The target is an integrase catalytic domain-containing protein from Actinomycetes: MADAPNVVWAIDFQFDSTIDGKAIKIASMIDEHTRVSLLNIVERSITAERLVDELKKVFAAAGGPPKVLRMDNGPEFISQALQQFCDGRFGMSYIPPGTPWNNGHIESFNNRLRKECLNRNHWNTLLEARVVIGDFKAEWRVPVSESTRF

The starting binder is a nanobody: EVQLVESGGGLVQPGGSLRLSCAASGFTLSDYLVSWVRQAPGKGLEWIGRINTDGSIRYNPSLESLVTISRDNSKNTLYLQMNSLRAEDTATYYCARFPVRAAPDPGDSDVYWGQGTTVTVSS

Modelled complex:
Amino acid sequence: MADAPNVVWAIDFQFDSTIDGKAIKIASMIDEHTRVSLLNIVERSITAERLVDELKKVFAAAGGPPKVLRMDNGPEFISQALQQFCDGRFGMSYIPPGTPWNNGHIESFNNRLRKECLNRNHWNTLLEARVVIGDFKAEWRVPVSESTRF
Amino acid sequence: EVQLVESGGGLVQPGGSLRLSCAASGFTLSDYLVSWVRQAPGKGLEWIGRINTDGSIRYNPSLESLVTISRDNSKNTLYLQMNSLRAEDTATYYCARFPVRAAPDPGDSDVYWGQGTTVTVSS
């Protein structure tokens, strides 16, 4: 299914907090084939509108959407908004949470983000978290043996 | 290092045609996904289309009848042919190199943008 670039993009959400206990919500997206990190949202709350706005920026840079946009976990209101956004648009299919998938790439990315970035930091502010998480995603790499080049 | 330089913009009358160029340096065009994107004044980015590494081309359906993307590998240059231009096609046109792998080297995972070339469609 994700046997080529720009076929399946997977979105997932993670949570953290600043030292005062206030929530941090993190949205990430990868291409399931190339394993490239495509999106970073780090906010106290993430609206469907904000996520759609960021998706449009990625579509622009990529010269179009993927064939399949998948959300592995996330709030139902966001899933409903993504379904509506994808309906009839560019031939894109949306797969909501709750569909079983045997894929480890977005899960592997999220595990490394938590272990190598989130767990190694104490966030004094949202801005600090946004900058550091953004830097992690910008520097995200996989071993050459796991990378694919076209 | 990695550069994308758009050219060929200018003033054109409605109904006219124009071919834009995107000259790439510092990388081989056929190794990456490269796209055309435009931004009308005061508007957001709108994708036009892309050429994939296998040479296949995908267009924004709303523009598909008006544009043609092509590539000349010997010149490392991407082209956008636009026909039957209208006032709403007035925009800055960009090409962008989209990442094709999460590589260990810096830069292979980044989006690179050109500076853009401006097309004005006016009578």
């Amino acid at each position: 299914m994700a046997d080529a670039p720009n076929v399946v993009w997977a979105i997932d959400f993670q949570f953290d907090s600043t030292i005062d206990g206030k929530a941090i919500k993190i949205a990430s997206m990868i291409d399931e084939h190339t394993r490239v990190s495509l999106l970073n949202i780090v906010e106290r709350s993430i609206t469907a509108e904000r996520l759609v706005d960021e998706l449009k920026k990625v579509f622009a840079a990529a010269g179009g959407p993927p064939k399949v946009l998948r959300m592995d976990n996330g709030p139902e209101f966001i899933s409903q908004a993504l379904q509506q956004f994808c309906d009839g648009r560019f031939g894109m299919s949306y797969i909501p949470p709750g569909t079983p998938w045997n894929n480890g790439h977005i899960e592997s990315f999220n595990n490394r983000l938590r272990k190598e970035c989130l767990n190694r930091n104490h966030w004094n502010t949202l801005l600090e978290a946004r900058v550091v998480i953004g830097d992690f995603k910008a520097e995200w790499r996989v071993p050459v043996s796991e990378s694919t080049r076209f | 290092e990695v550069q994308l330089v758009e050219s060929g913009g200018g003033l054109v009358q409605p109904g006219g045609s124009l071919r834009l160029s995107c000259a790439a340096s510092g990388f081989t065009l056929s190794d990456y996904l490269v796209s055309w994107v435009r931004q009308a004044p005061g508007k957001g980015l709108e994708w036009i289309g892309r050429i994939n590494t296998d040479g296949s081309i995908r267009y924004n359906p709303s523009l598909e009848s008006l544009v043609t993307i092509s590539r000349d590998n010997s010149k490392n240059t991407l082209y956008l042919q636009m026909n039957s231009l209208r006032a709403e096609d007035t925009a800055t046109y960009y090409c962008a190199r989209f990442p094709v792998r999460a590589a260990p080297d810096p830069g292979d995972s980044d989006v690179y943008w050109g500076q853009g070339t401006t097309v004005t469609v006016s009578s």

The site includes the target's T34–N40 loop, a helix carrying A60–A62, and a stretch from K137 to F150. Numbering runs sequentially along each chain, without an antibody scheme. All structures and binding effects here are computed, not measured. Each mutant is made from and compared with the reference, the best design so far.

Q: What does A102G do in the binder's CDR3 loop?

A: It is predicted to be severely damaging. A102 forms backbone hydrogen bonds with target T34 and V142 and nestles against R35, V36 and V142. The mutant cannot be placed reliably on the target. Glycine removes the methyl group and may leave this backbone too flexible.

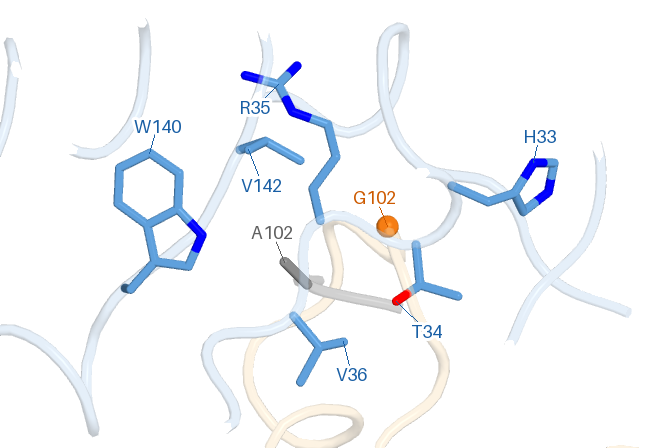
A102G overlaid on the reference pose near target T34, V36 and V142, with the old side chain gray, the new residue orange and target residues blue. Dashes in these pictures mark polar contacts in a single prediction; the discussion ignores those that don't recur across predictions.

Q: How does A102R compare?

A: This too is predicted to be severely damaging, and no dependable binding arrangement emerges. Long, charged arginine probably cannot fit where the two backbones meet. Alanine may offer some packing with little bulk.

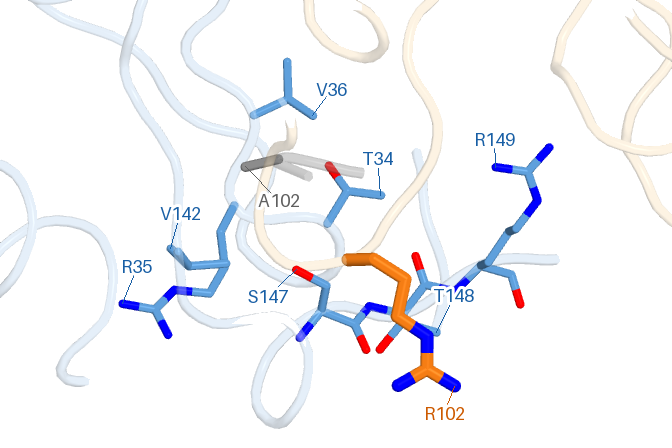
A102R overlaid on the reference pose near target R35, V142 and R149.

Q: What about D110M, further along CDR3?

A: The replacement is predicted to be highly advantageous, and this mutant becomes the reference. D110 only grazes target A138. M110 lies against target S37, L38, L39, N40, K137 and A138, and its backbone bonds to that of S37. Binder S109 also gains contact with A138. A flexible, nonpolar side chain probably suits this leucine-containing patch better than a short, charged one.

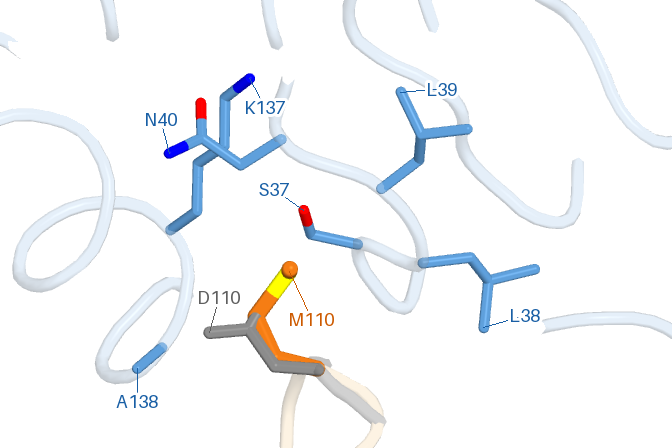
D110M, with the old binder overlaid on the new pose, beside target S37–N40, K137 and A138.

Q: With M110 in place, what is the effect of neighbouring S109G?

A: It is predicted to be tolerated, with essentially no change, so the reference keeps serine. S109 touches target S37 and A138 and hydrogen-bonds to the backbone of each. Glycine retains only the backbone bond to A138, which suggests that the serine side chain is dispensable.

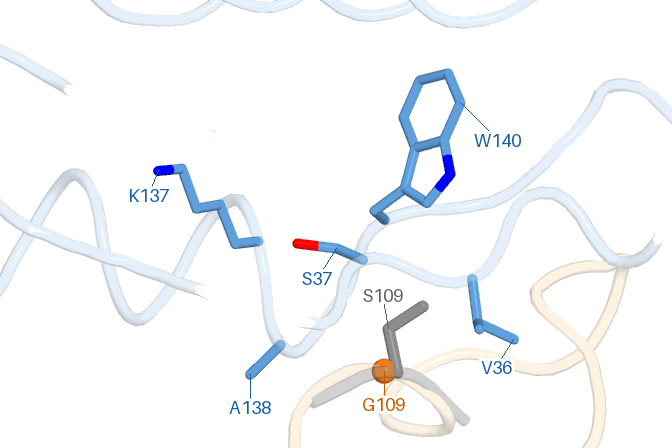
S109G beside target S37 and A138.

Q: How does P104W in CDR3 fare?

A: Tryptophan is predicted to be damaging here. P104 only brushes target R141 and V142, whereas W104 makes a backbone hydrogen bond to R141 and reaches F150. Meanwhile, binder A102 loses its bond to target V142. These contacts do not settle the cause, but proline's rigidity may help shape the loop.

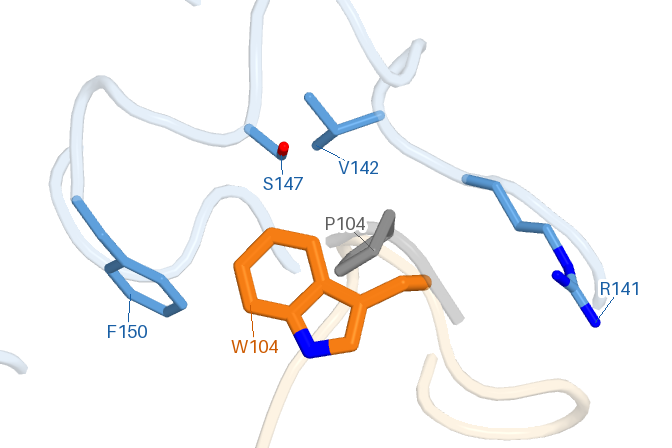
P104W beside target R141, V142 and F150.

Q: What happens with P99D, earlier in CDR3?

A: The effect is predicted to be severely damaging. P99 rests on target V36 and L38, and the mutant has no trustworthy placement. Aspartate gives up the rigid ring and would face nonpolar side chains, which probably cannot compensate a charge for lost water.

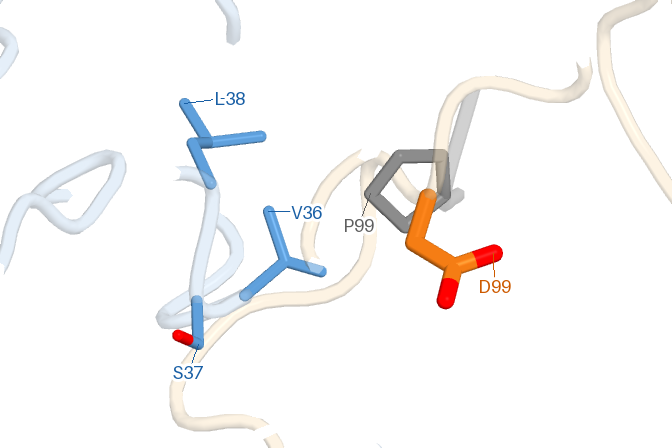
P99D overlaid on the reference pose near target V36, S37 and L38.

Q: And S109D, in the same loop?

A: It is predicted to be very damaging. Serine sits close against target S37 and A138, while the aspartate mutant yields no reliable complex. Its larger, negative side chain may crowd this spot and repel nearby backbone oxygens.

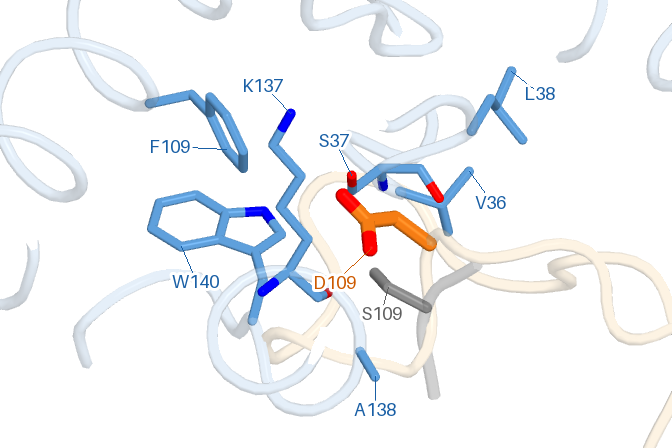
S109D overlaid on the reference pose near target S37, A138 and W140.

Q: What does M110E do next door?

A: Glutamate is predicted to be damaging. It keeps the backbone bond to target S37, adds another hydrogen bond to that residue, and still touches K137 and A138. However, methionine's contacts with target L38, L39 and N40 disappear. The added polar bond apparently does not repay the lost packing.

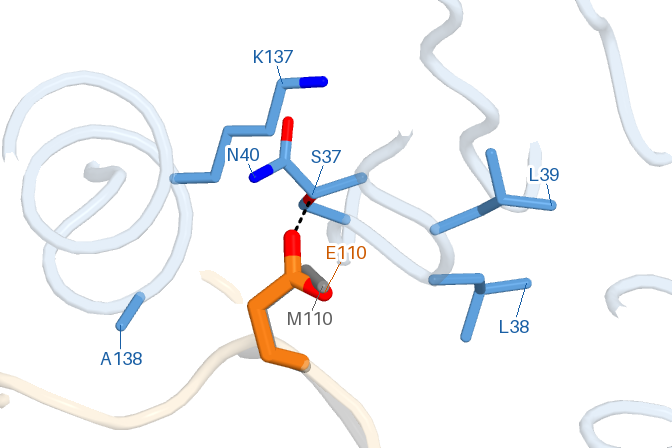
M110E beside target S37–N40, K137 and A138.

Q: How does the CDR3 replacement S109H turn out?

A: This mutant's replacement is predicted to be damaging. Histidine forms backbone bonds with target S37 and A138, touches V36, A138 and W140, and bonds to the backbone of W140. Serine's packing against S37 goes, as does the bond from binder A102 to target V142. Despite the new contacts, making room for the ring may strain the loop.

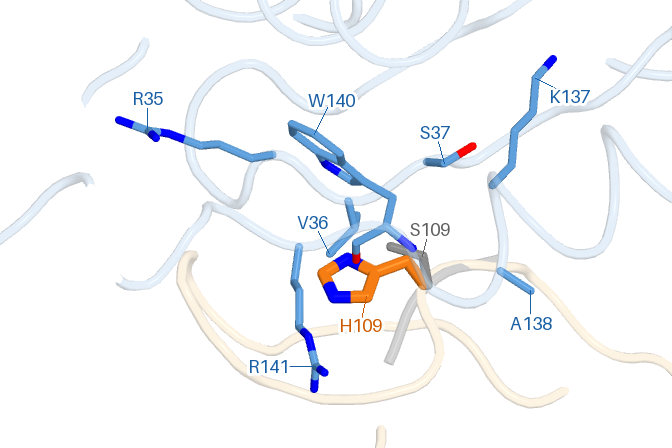
S109H beside target V36, S37, A138 and W140.

Q: What follows from F98E, near the start of CDR3?

A: The change is predicted to be severely damaging. F98 sits among target W9, L38, A61 and A62, a hydrophobic cluster well matched to an aromatic ring. With glutamate, the binder's position is uncertain. Losing the ring and bringing in a charge probably both cost.

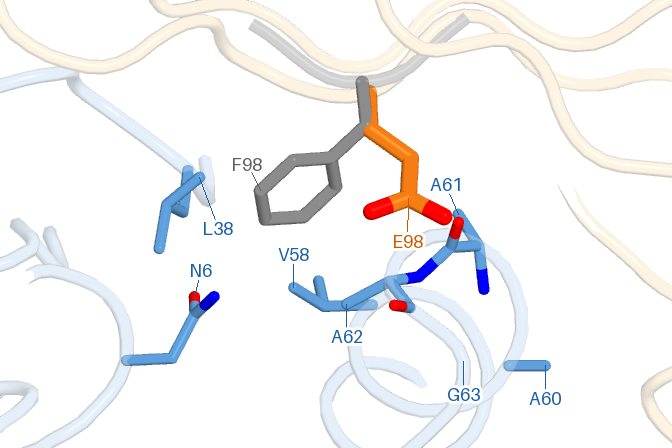
F98E overlaid on the reference pose near target L38, A61 and A62.

Q: What about S109F in CDR3?

A: Phenylalanine is predicted to be highly damaging here. It reaches target V36, W140 and R141 and makes a backbone bond with S37, but gives up serine's contacts with A138. Binder A102 no longer rests on target R35 and V36, and binder M110 loses its backbone bond to target S37. The bulky ring seems to push other parts of CDR3 out of place.

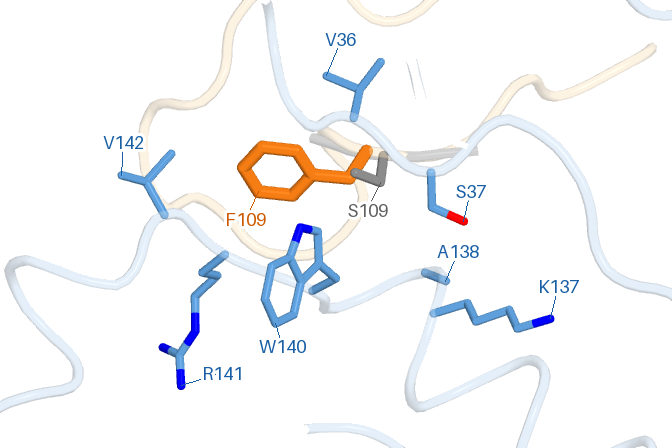
S109F beside target V36, S37, W140 and R141.

Q: How does S109I behave at that position?

A: It is predicted to be severely damaging. No credible arrangement replaces serine's fit against target S37 and A138. Isoleucine branches close to the backbone, where space may be scarce. Since only glycine is tolerated among the replacements here, small size appears to matter most.

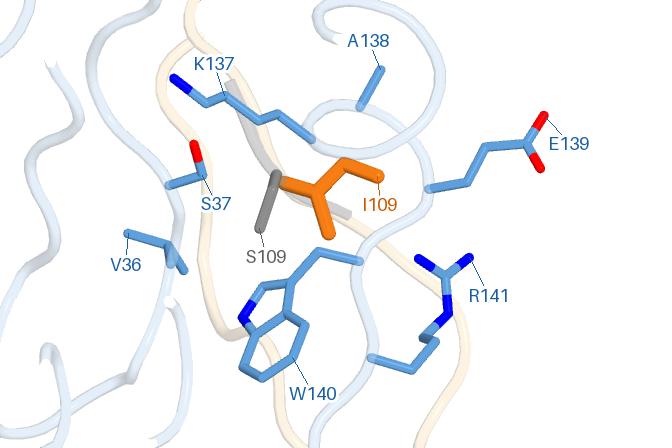
S109I overlaid on the reference pose near target S37, A138 and W140.

Q: What is the effect of A103L in CDR3?

A: Leucine is predicted to be tolerated, making no real difference, and the reference keeps alanine. Either residue only skims target V142 and S147, so the extra bulk apparently finds little to grip. Binder S109 loses its packing against target A138 without evident cost.

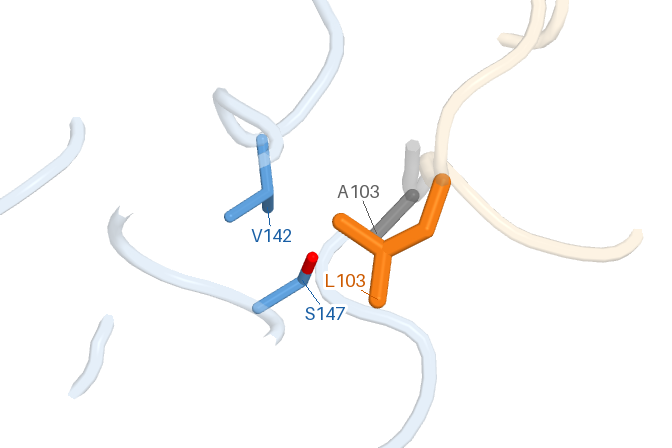
A103L beside target V142 and S147.

Q: What does S35D do in CDR1?

A: This replacement is predicted to be very damaging. Binder S35 touches target A61 and hydrogen-bonds to its backbone, whereas the mutant cannot be positioned with confidence. Serine's hydroxyl can donate a hydrogen bond. Charged aspartate cannot, and probably fits poorly against this alanine-rich helix.

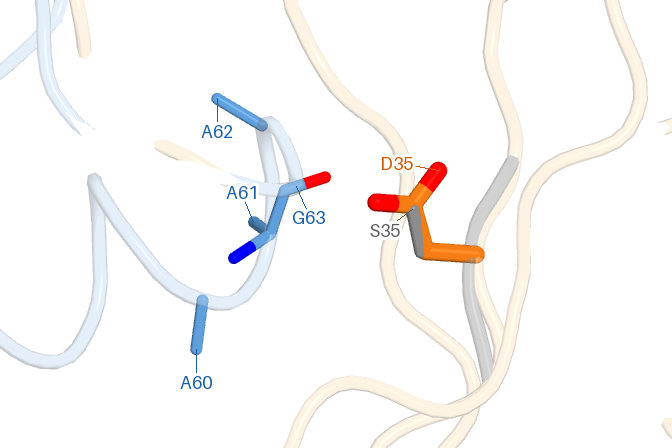
S35D overlaid on the reference pose near target A60–G63.

Q: How does P106Q in CDR3 fare?

A: Glutamine is predicted to be advantageous, and this mutant becomes the reference. P106 lightly touches target R141, and Q106 only brushes W140 and R141. Binder P104 gains contact with target S147, while binder A102 loses its bond to V142 and binder S109 its packing against A138. The contacts do not explain the gain, though removing this proline may let the loop settle differently.

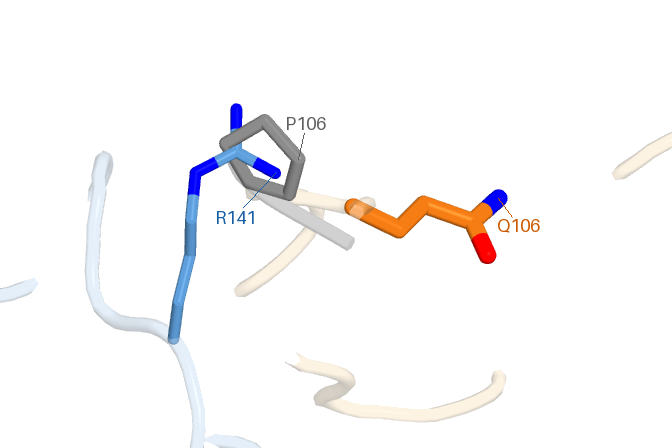
P106Q beside target R141.

The best design overall is D110M+P106Q, a combination predicted to be highly advantageous over the start, with a confidently modelled interface: EVQLVESGGGLVQPGGSLRLSCAASGFTLSDYLVSWVRQAPGKGLEWIGRINTDGSIRYNPSLESLVTISRDNSKNTLYLQMNSLRAEDTATYYCARFPVRAAPDQGDSMVYWGQGTTVTVSS

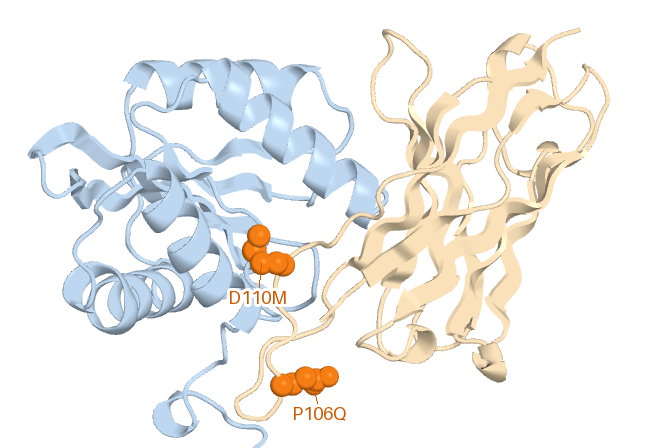
The final complex, with the target pale blue, the binder pale orange and the side chains of D110M+P106Q as orange spheres.

The predictions favor a binder that combines nonpolar packing with backbone hydrogen bonds along the target's T34–N40 loop. CDR3 carries much of this interface, with aromatic F98 against target W9, L38, A61 and A62, P99 against V36 and L38, and flexible, nonpolar M110 between the loop and K137–A138. Small residues are favored where the backbones meet: alanine at binder position 102, serine or glycine at 109, and serine at 35. Binder framework residues V37, L45, W47 and W113 cover the target's K57–G63 region, though no mutant tests them.

The predictions also favor glutamine over proline at binder position 106, and proline over tryptophan at 104. They argue against acidic residues at 35, 98, 99, 109 and 110, glycine or arginine at 102, and bulk at 109, even when it brings new contacts.